# Antibody Fv variants against a Deinococcus DUF2171 domain-containing protein

Target, a DUF2171 domain-containing protein from Deinococcus: MTSPNTPNAGDPVPTDPRIQPGMAIICSDGTVYGLADGTEREYLRTAPTVDNRRHFIPLSEVARVEDAVYLRLDHRQLLEIL

Starting Fv, with heavy (HC) and light (LC) chains each numbered sequentially: VH: QVQLTESGPGLVAPSQSLSITCTVSGFSLTTALIHWVRQPPGKGLEWLVVIEGDDKKYYNSALKSRLSISKDNSKSQVFLKMNSLQTDDTAMYYCARLLSYFYWGQGTTLTVSS VL: DIELTQSPATLSVTPGDSVSLSCRASQSVSSLLHWYQQKSHESPRLLIKYANTLESGIPSRFSGSGSGTDFTLSINSVETEDFGMYFCQQVGKLRLTFGGGTKLEIK

This is the structural model for those sequences.
Amino acid sequence: MTSPNTPNAGDPVPTDPRIQPGMAIICSDGTVYGLADGTEREYLRTAPTVDNRRHFIPLSEVARVEDAVYLRLDHRQLLEIL
Amino acid sequence: QVQLTESGPGLVAPSQSLSITCTVSGFSLTTALIHWVRQPPGKGLEWLVVIEGDDKKYYNSALKSRLSISKDNSKSQVFLKMNSLQTDDTAMYYCARLLSYFYWGQGTTLTVSS
Amino acid sequence: DIELTQSPATLSVTPGDSVSLSCRASQSVSSLLHWYQQKSHESPRLLIKYANTLESGIPSRFSGSGSGTDFTLSINSVETEDFGMYFCQQVGKLRLTFGGGTKLEIK
């Protein structure tokens, strides 16, 4: 039987280790939204650099990760889901 | 250690072409954004172009007709080319990482003079 | 394009003075603004990132403030090594732009 504190055998959601705190977040129109603050489950977590709030952007909206986190959304579209 | 090192011809005649190489170490070009910036003597900084890890490129619109950029990931080199040089293209030319990471090369001087 | 206007163009001071350098943007860049120092014949050096975050290895006499369109770089008790050029840079758009610079020189 499992010991105390053994995690359940559920399927953890993969994190994207390429997304690190301090990386810029770039919209598809070339607007820099702000900074990544890591990932949380299925979301990209943002730092509060733009509007003093943290936001959570679905990782499905991340198009690619290079020096920066690139979104599938342009700036207007991003603001609609925040 | 992250390093960027520019190398170029130093002196070029008007109407000729410039080719400058940025050699990098300590990171992979496949995921890095590399910018080129120039600075005429005694003047400010002018952004020229960026090449992304996936080879997408964005140019200074005033200079786009004369600029091209390419890279060779296996050699860790980025290449800047500028055609139809004029004397006001005389400047220090830098390659740099400027967005999520912040590293500048030492720069290379281009003088355009007959 | 986002234009950055730095003032004053030149600031003459004695070591030990405290100073403030201004950068104004033509439109809001939120806090997406950096400050660089450049000494003669050197590449720019990052001092402050994202308006107010001191870069590692930079002396604490440097600080940054502001958001939106108005930004300030402050140097408390200028040292002789601080003389040189200071540039702001906006990073709110992928097409980056720089301010024209402020020269900090010895009086």

All structures and binding effects reported here were computed, not measured.

## 1. LC Y50E

LC Y50E, in CDR-L2, was predicted to be harmless. Glutamate lay against target L35 as tyrosine had, and LC L32 gained contact with target G34. The aromatic ring appeared dispensable, but the starting design remained the running best.

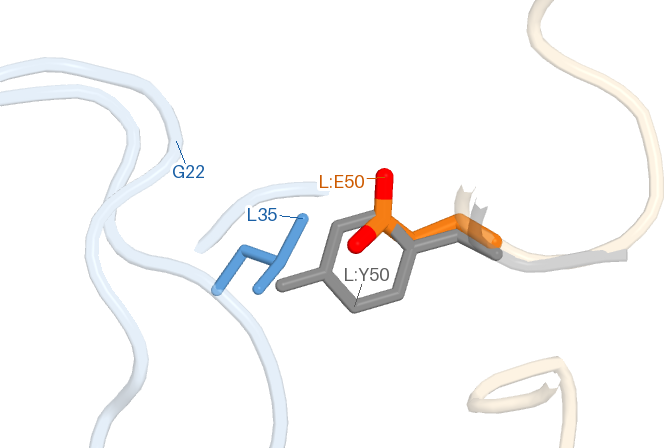
LC Y50E beside target G22 and L35, with the old side chain gray, the new one orange and target residues blue. Dashes in these pictures mark polar contacts in a single prediction; the text counts only contacts that most of the models share.

## 2. HC S100N and Y101T

With HC S100N and Y101T in CDR-H3, predicted affinity decreased. Asparagine kept serine's hydrogen bonds to the backbone of target A24 and D67 and also reached target M23. Threonine lost tyrosine's packing against target D67, and HC G53 lost its backbone hydrogen bond to target E66. These losses may have outweighed the new contact.

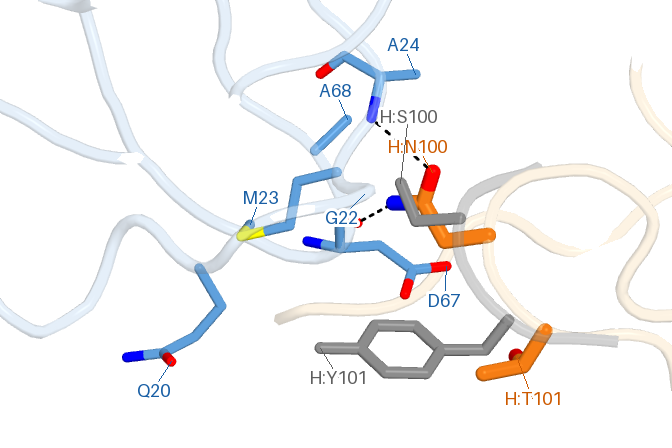
HC S100N and Y101T with target M23, A24, D67 and neighboring residues.

## 3. HC K56R and Y58W

The variant carrying HC K56R and Y58W, both in CDR-H2, was predicted to bind better and became the running best. Lysine had only grazed target R64, whereas arginine hydrogen-bonded to the backbone of target S28, despite lying near the like charge of R64. Tryptophan covered target D29 and G30, where tyrosine had made no steady contact. Either new attachment to this target loop could account for the gain.

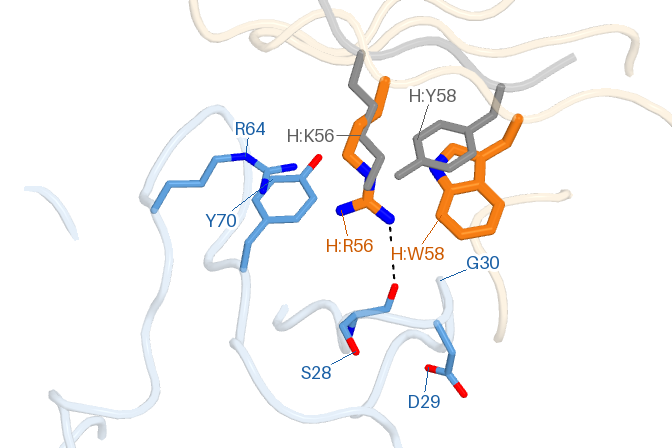
HC K56R and Y58W with target S28, D29, G30, R64 and Y70.

## 4. HC L99E

HC L99E, in CDR-H3, was predicted to diminish binding sharply. Leucine had rested on target A24 and I26, while glutamate left them and only brushed target D67. New packing between HC L33 and target Y70 did not compensate. A carboxylate probably suited neither the hydrophobic patch nor the nearby acid.

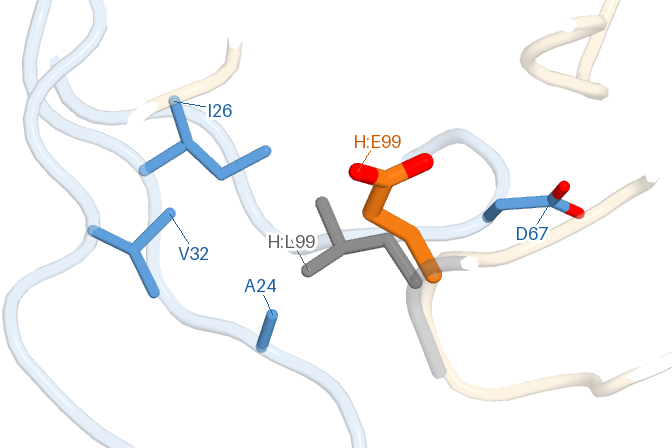
HC L99E with target A24, I26, V32 and D67.

## 5. LC K93R

LC K93R, in CDR-L3, left predicted affinity essentially unchanged and was not kept. Both basic side chains made only glancing contact with target G30, T31 and V32.

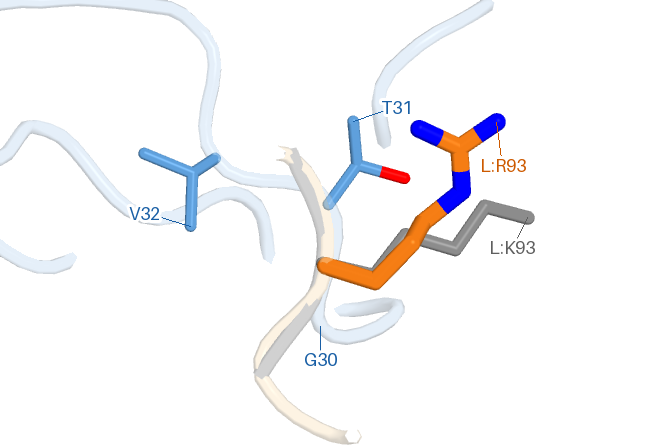
LC K93R with target G30, T31 and V32.

## 6. HC G53H

Predicted affinity fell steeply with HC G53H in CDR-H2. Glycine had hydrogen-bonded through its backbone to target E66. Histidine packed against and hydrogen-bonded to target R64 and E66, but HC T31 lost its packing on E66, and HC D54 its packing on R64. A side chain here may have crowded its neighbors or strained the loop.

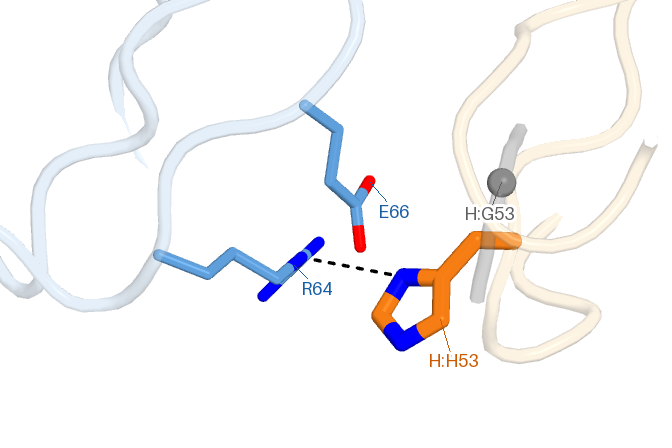
HC G53H with target R64 and E66.

## 7. HC G53D and LC Y50D

Together, HC G53D and LC Y50D were predicted to be very harmful. The complex could not be modelled with confidence, leaving the fate of the original contacts with target E66 and L35, respectively, unknown. Variants 1 and 6 made the loss of glycine the likelier cause, although neither aspartate was tested alone.

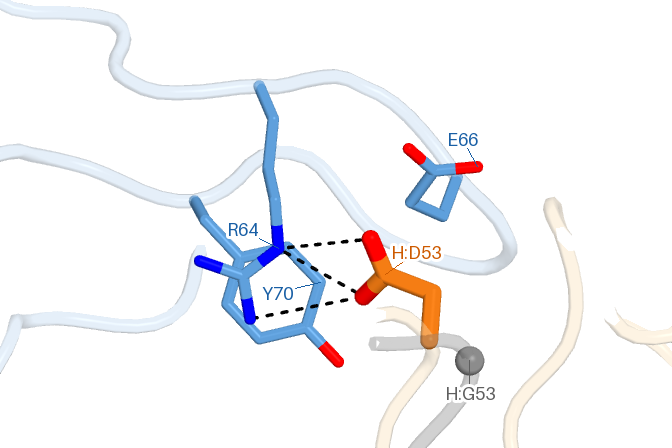
HC G53D with target R64, E66 and Y70.

## 8. LC Y50E and G92L

Combining LC Y50E with G92L in CDR-L3 gave a variant predicted to bind worse. Glutamate preserved contact with target L35, while leucine kept glycine's backbone hydrogen bond to target V32 and added packing on target T31. Hydrogen bonds formed from HC E52 to target Y70 and from LC K93 to target T31, but HC D54 stopped packing against target R64. The contacts did not clearly explain the decline; Y50E alone had been neutral in the starting design.

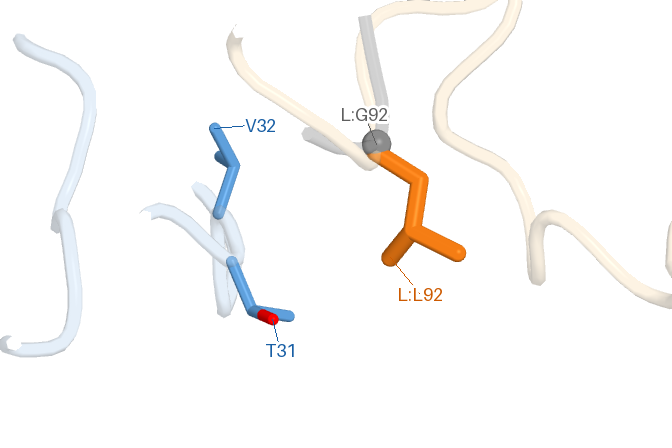
LC G92L with target T31 and V32.

## 9. HC L33V

HC L33V, in CDR-H1, had no clear predicted effect and was set aside. Like leucine, valine packed against target D67 and hydrogen-bonded to it through the backbone. Elsewhere, gains at target Y70 and M23 may have offset packing lost at target A24 and I26.

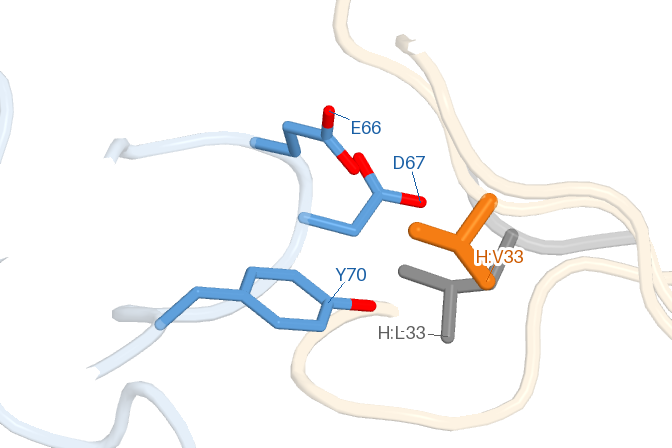
HC L33V with target E66, D67 and Y70.

## 10. HC Y101L and LC Y50F

The pair HC Y101L and LC Y50F was predicted to diminish binding. Phenylalanine retained contact with target L35, but leucine scarcely reached target D67, and HC S100 lost its hydrogen bonds to the backbone of target A24 and D67. HC Y101 may therefore have helped position CDR-H3, though the edits were not separated.

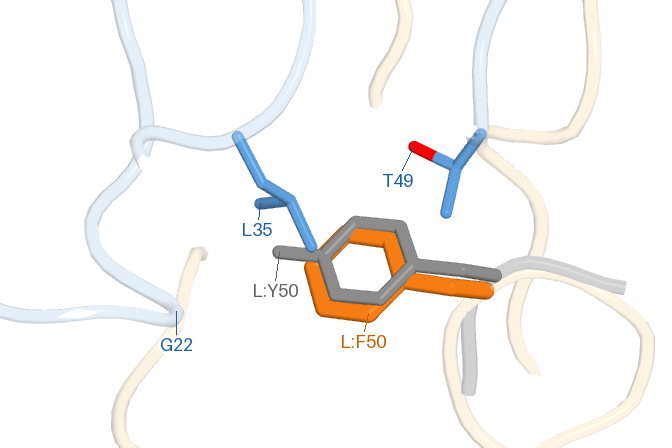
LC Y50F with target G22, L35 and T49.

## 11. LC Y50W and L94F

With LC Y50W and L94F, the latter in CDR-L3, predicted affinity decreased markedly. Tryptophan still contacted target L35. Phenylalanine only skimmed target G30, giving up leucine's packing on target I26 and G30 and its backbone hydrogen bond to G30. HC L99 also left target A24 and I26, while HC L33 gained contact with target Y70. Added bulk from either edit may have disrupted the fit around I26.

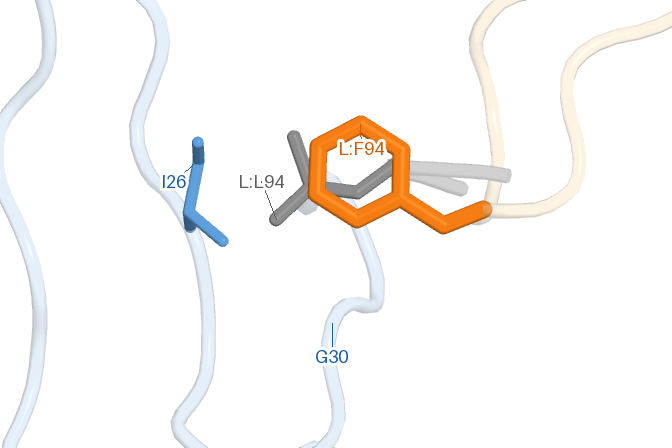
LC L94F with target I26 and G30.

## 12. HC L33K and D54W

HC L33K with D54W, the latter in CDR-H2, was predicted to bind far worse. Lysine kept leucine's contacts with target D67 and added a salt bridge to it, packing on target I26 and a hydrogen bond to target Y70. Tryptophan lay against target R64, E66 and Y70 but lacked aspartate's salt bridge to R64 and backbone hydrogen bond to E66. HC E52 also lost its salt bridge to R64. Leaving that arginine unpaired, or partly burying the lysine, may have been costly.

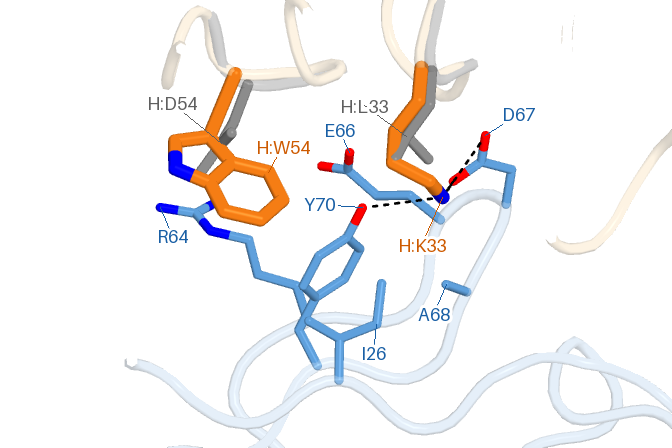
HC L33K and D54W with target I26, R64, E66, D67, A68 and Y70.

## 13. HC T30Y

HC T30Y, in CDR-H1, was predicted to be harmless but was not retained. Threonine had been at the edge of target E66, and tyrosine found no steady contact.

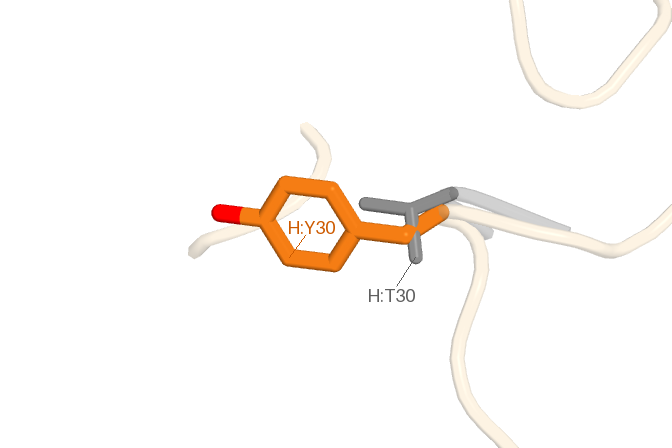
HC T30Y, with no target residue close enough to be drawn.

## 14. HC T30N

Predicted affinity held steady with HC T30N, and the running best stood. Asparagine, like threonine, only grazed target E66, suggesting a peripheral position with little influence on the interface.

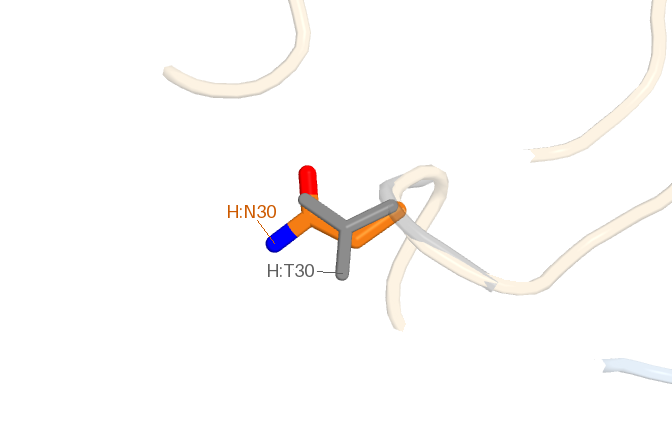
HC T30N, with no target residue near enough to show.

## 15. HC L33M and LC L96M

HC L33M with LC L96M, the latter in CDR-L3, was predicted to boost binding, and this variant became the running best. HC M33 reproduced leucine's packing and backbone hydrogen bond with target D67. Neither residue at LC 96 steadily touched the target. The contacts did not explain the gain, which could not be assigned to either edit.

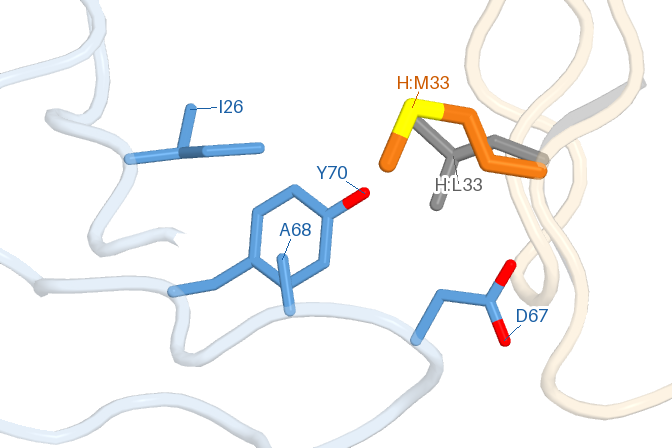
HC L33M with target I26, D67, A68 and Y70.

## 16. LC G92Y

Predicted affinity increased with LC G92Y, which was carried into the running best. Tyrosine preserved the backbone hydrogen bond to target V32 and added packing on target T31, which LC K93 now also packed against. Leucine had reached T31 too in variant 8, without benefit, so the broad aromatic face may have mattered, although the accompanying edits differed.

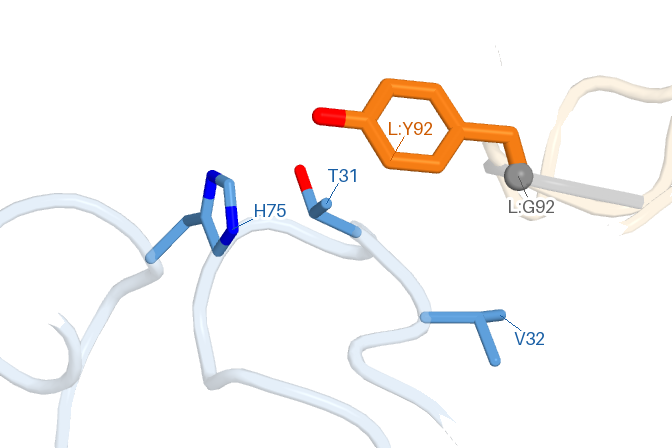
LC G92Y with target T31, V32 and H75.

## 17. HC Y101K and LC Y92G

HC Y101K combined with the reversion LC Y92G was predicted to be harmful. Lysine made only marginal contact with target D67, despite its opposite charge. Glycine kept the backbone hydrogen bond to target V32, but both it and LC K93 lacked the previous packing on target T31. The reversion undid the gain of variant 16, so lysine's own effect was unclear.

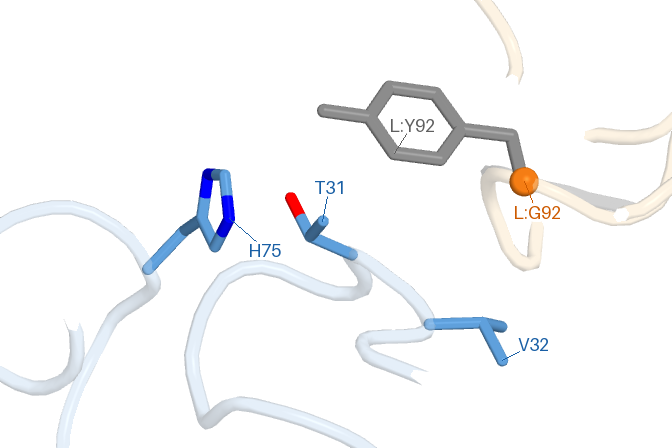
LC Y92G with target T31, V32 and H75.

## Overall best design and target preferences

Variant 16 was the overall best, carrying HC L33M, K56R and Y58W and LC G92Y and L96M. Its interface was modelled with confidence, and it was predicted to bind far better than the starting design.

Final sequence: VH: QVQLTESGPGLVAPSQSLSITCTVSGFSLTTAMIHWVRQPPGKGLEWLVVIEGDDRKWYNSALKSRLSISKDNSKSQVFLKMNSLQTDDTAMYYCARLLSYFYWGQGTTLTVSS VL: DIELTQSPATLSVTPGDSVSLSCRASQSVSSLLHWYQQKSHESPRLLIKYANTLESGIPSRFSGSGSGTDFTLSINSVETEDFGMYFCQQVYKLRMTFGGGTKLEIK

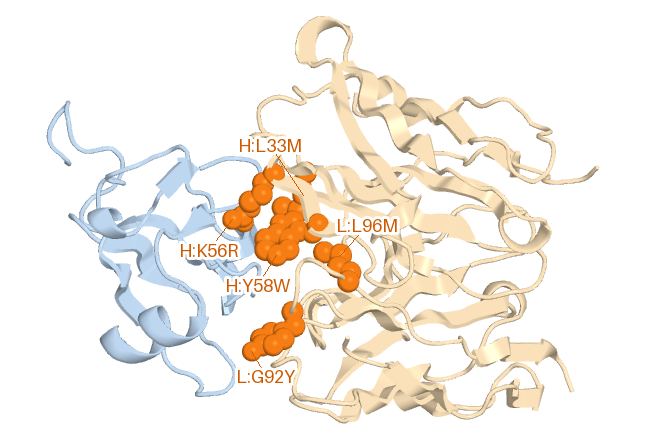
The final complex, with the target pale blue, the binder pale orange and side chains that differ from the start as orange spheres.

Around target R64 and E66, the predictions favored acidic HC E52 and D54, paired with the arginine, and glycine between them. Target D67 was held by the backbones of HC T31 and M33, a salt bridge from HC R97, a hydrogen bond from HC S100 and packing from HC Y101.

The hydrophobic patch at target A24 and I26 favored aliphatic side chains, supplied by HC L99 and LC L94. Along target S28 to V32, the predictions favored HC R56 with W58 and a tyrosine at LC 92, alongside backbone hydrogen bonds from LC 92 and 94. HC 30, LC 50 and LC 93 tolerated the single edits tried.

The predictions argued against a side chain at HC 53 or an acid at HC 99. On the evidence of paired edits only, they also disfavored replacing HC Y101, adding bulk at LC 94 and giving up the salt bridges to target R64.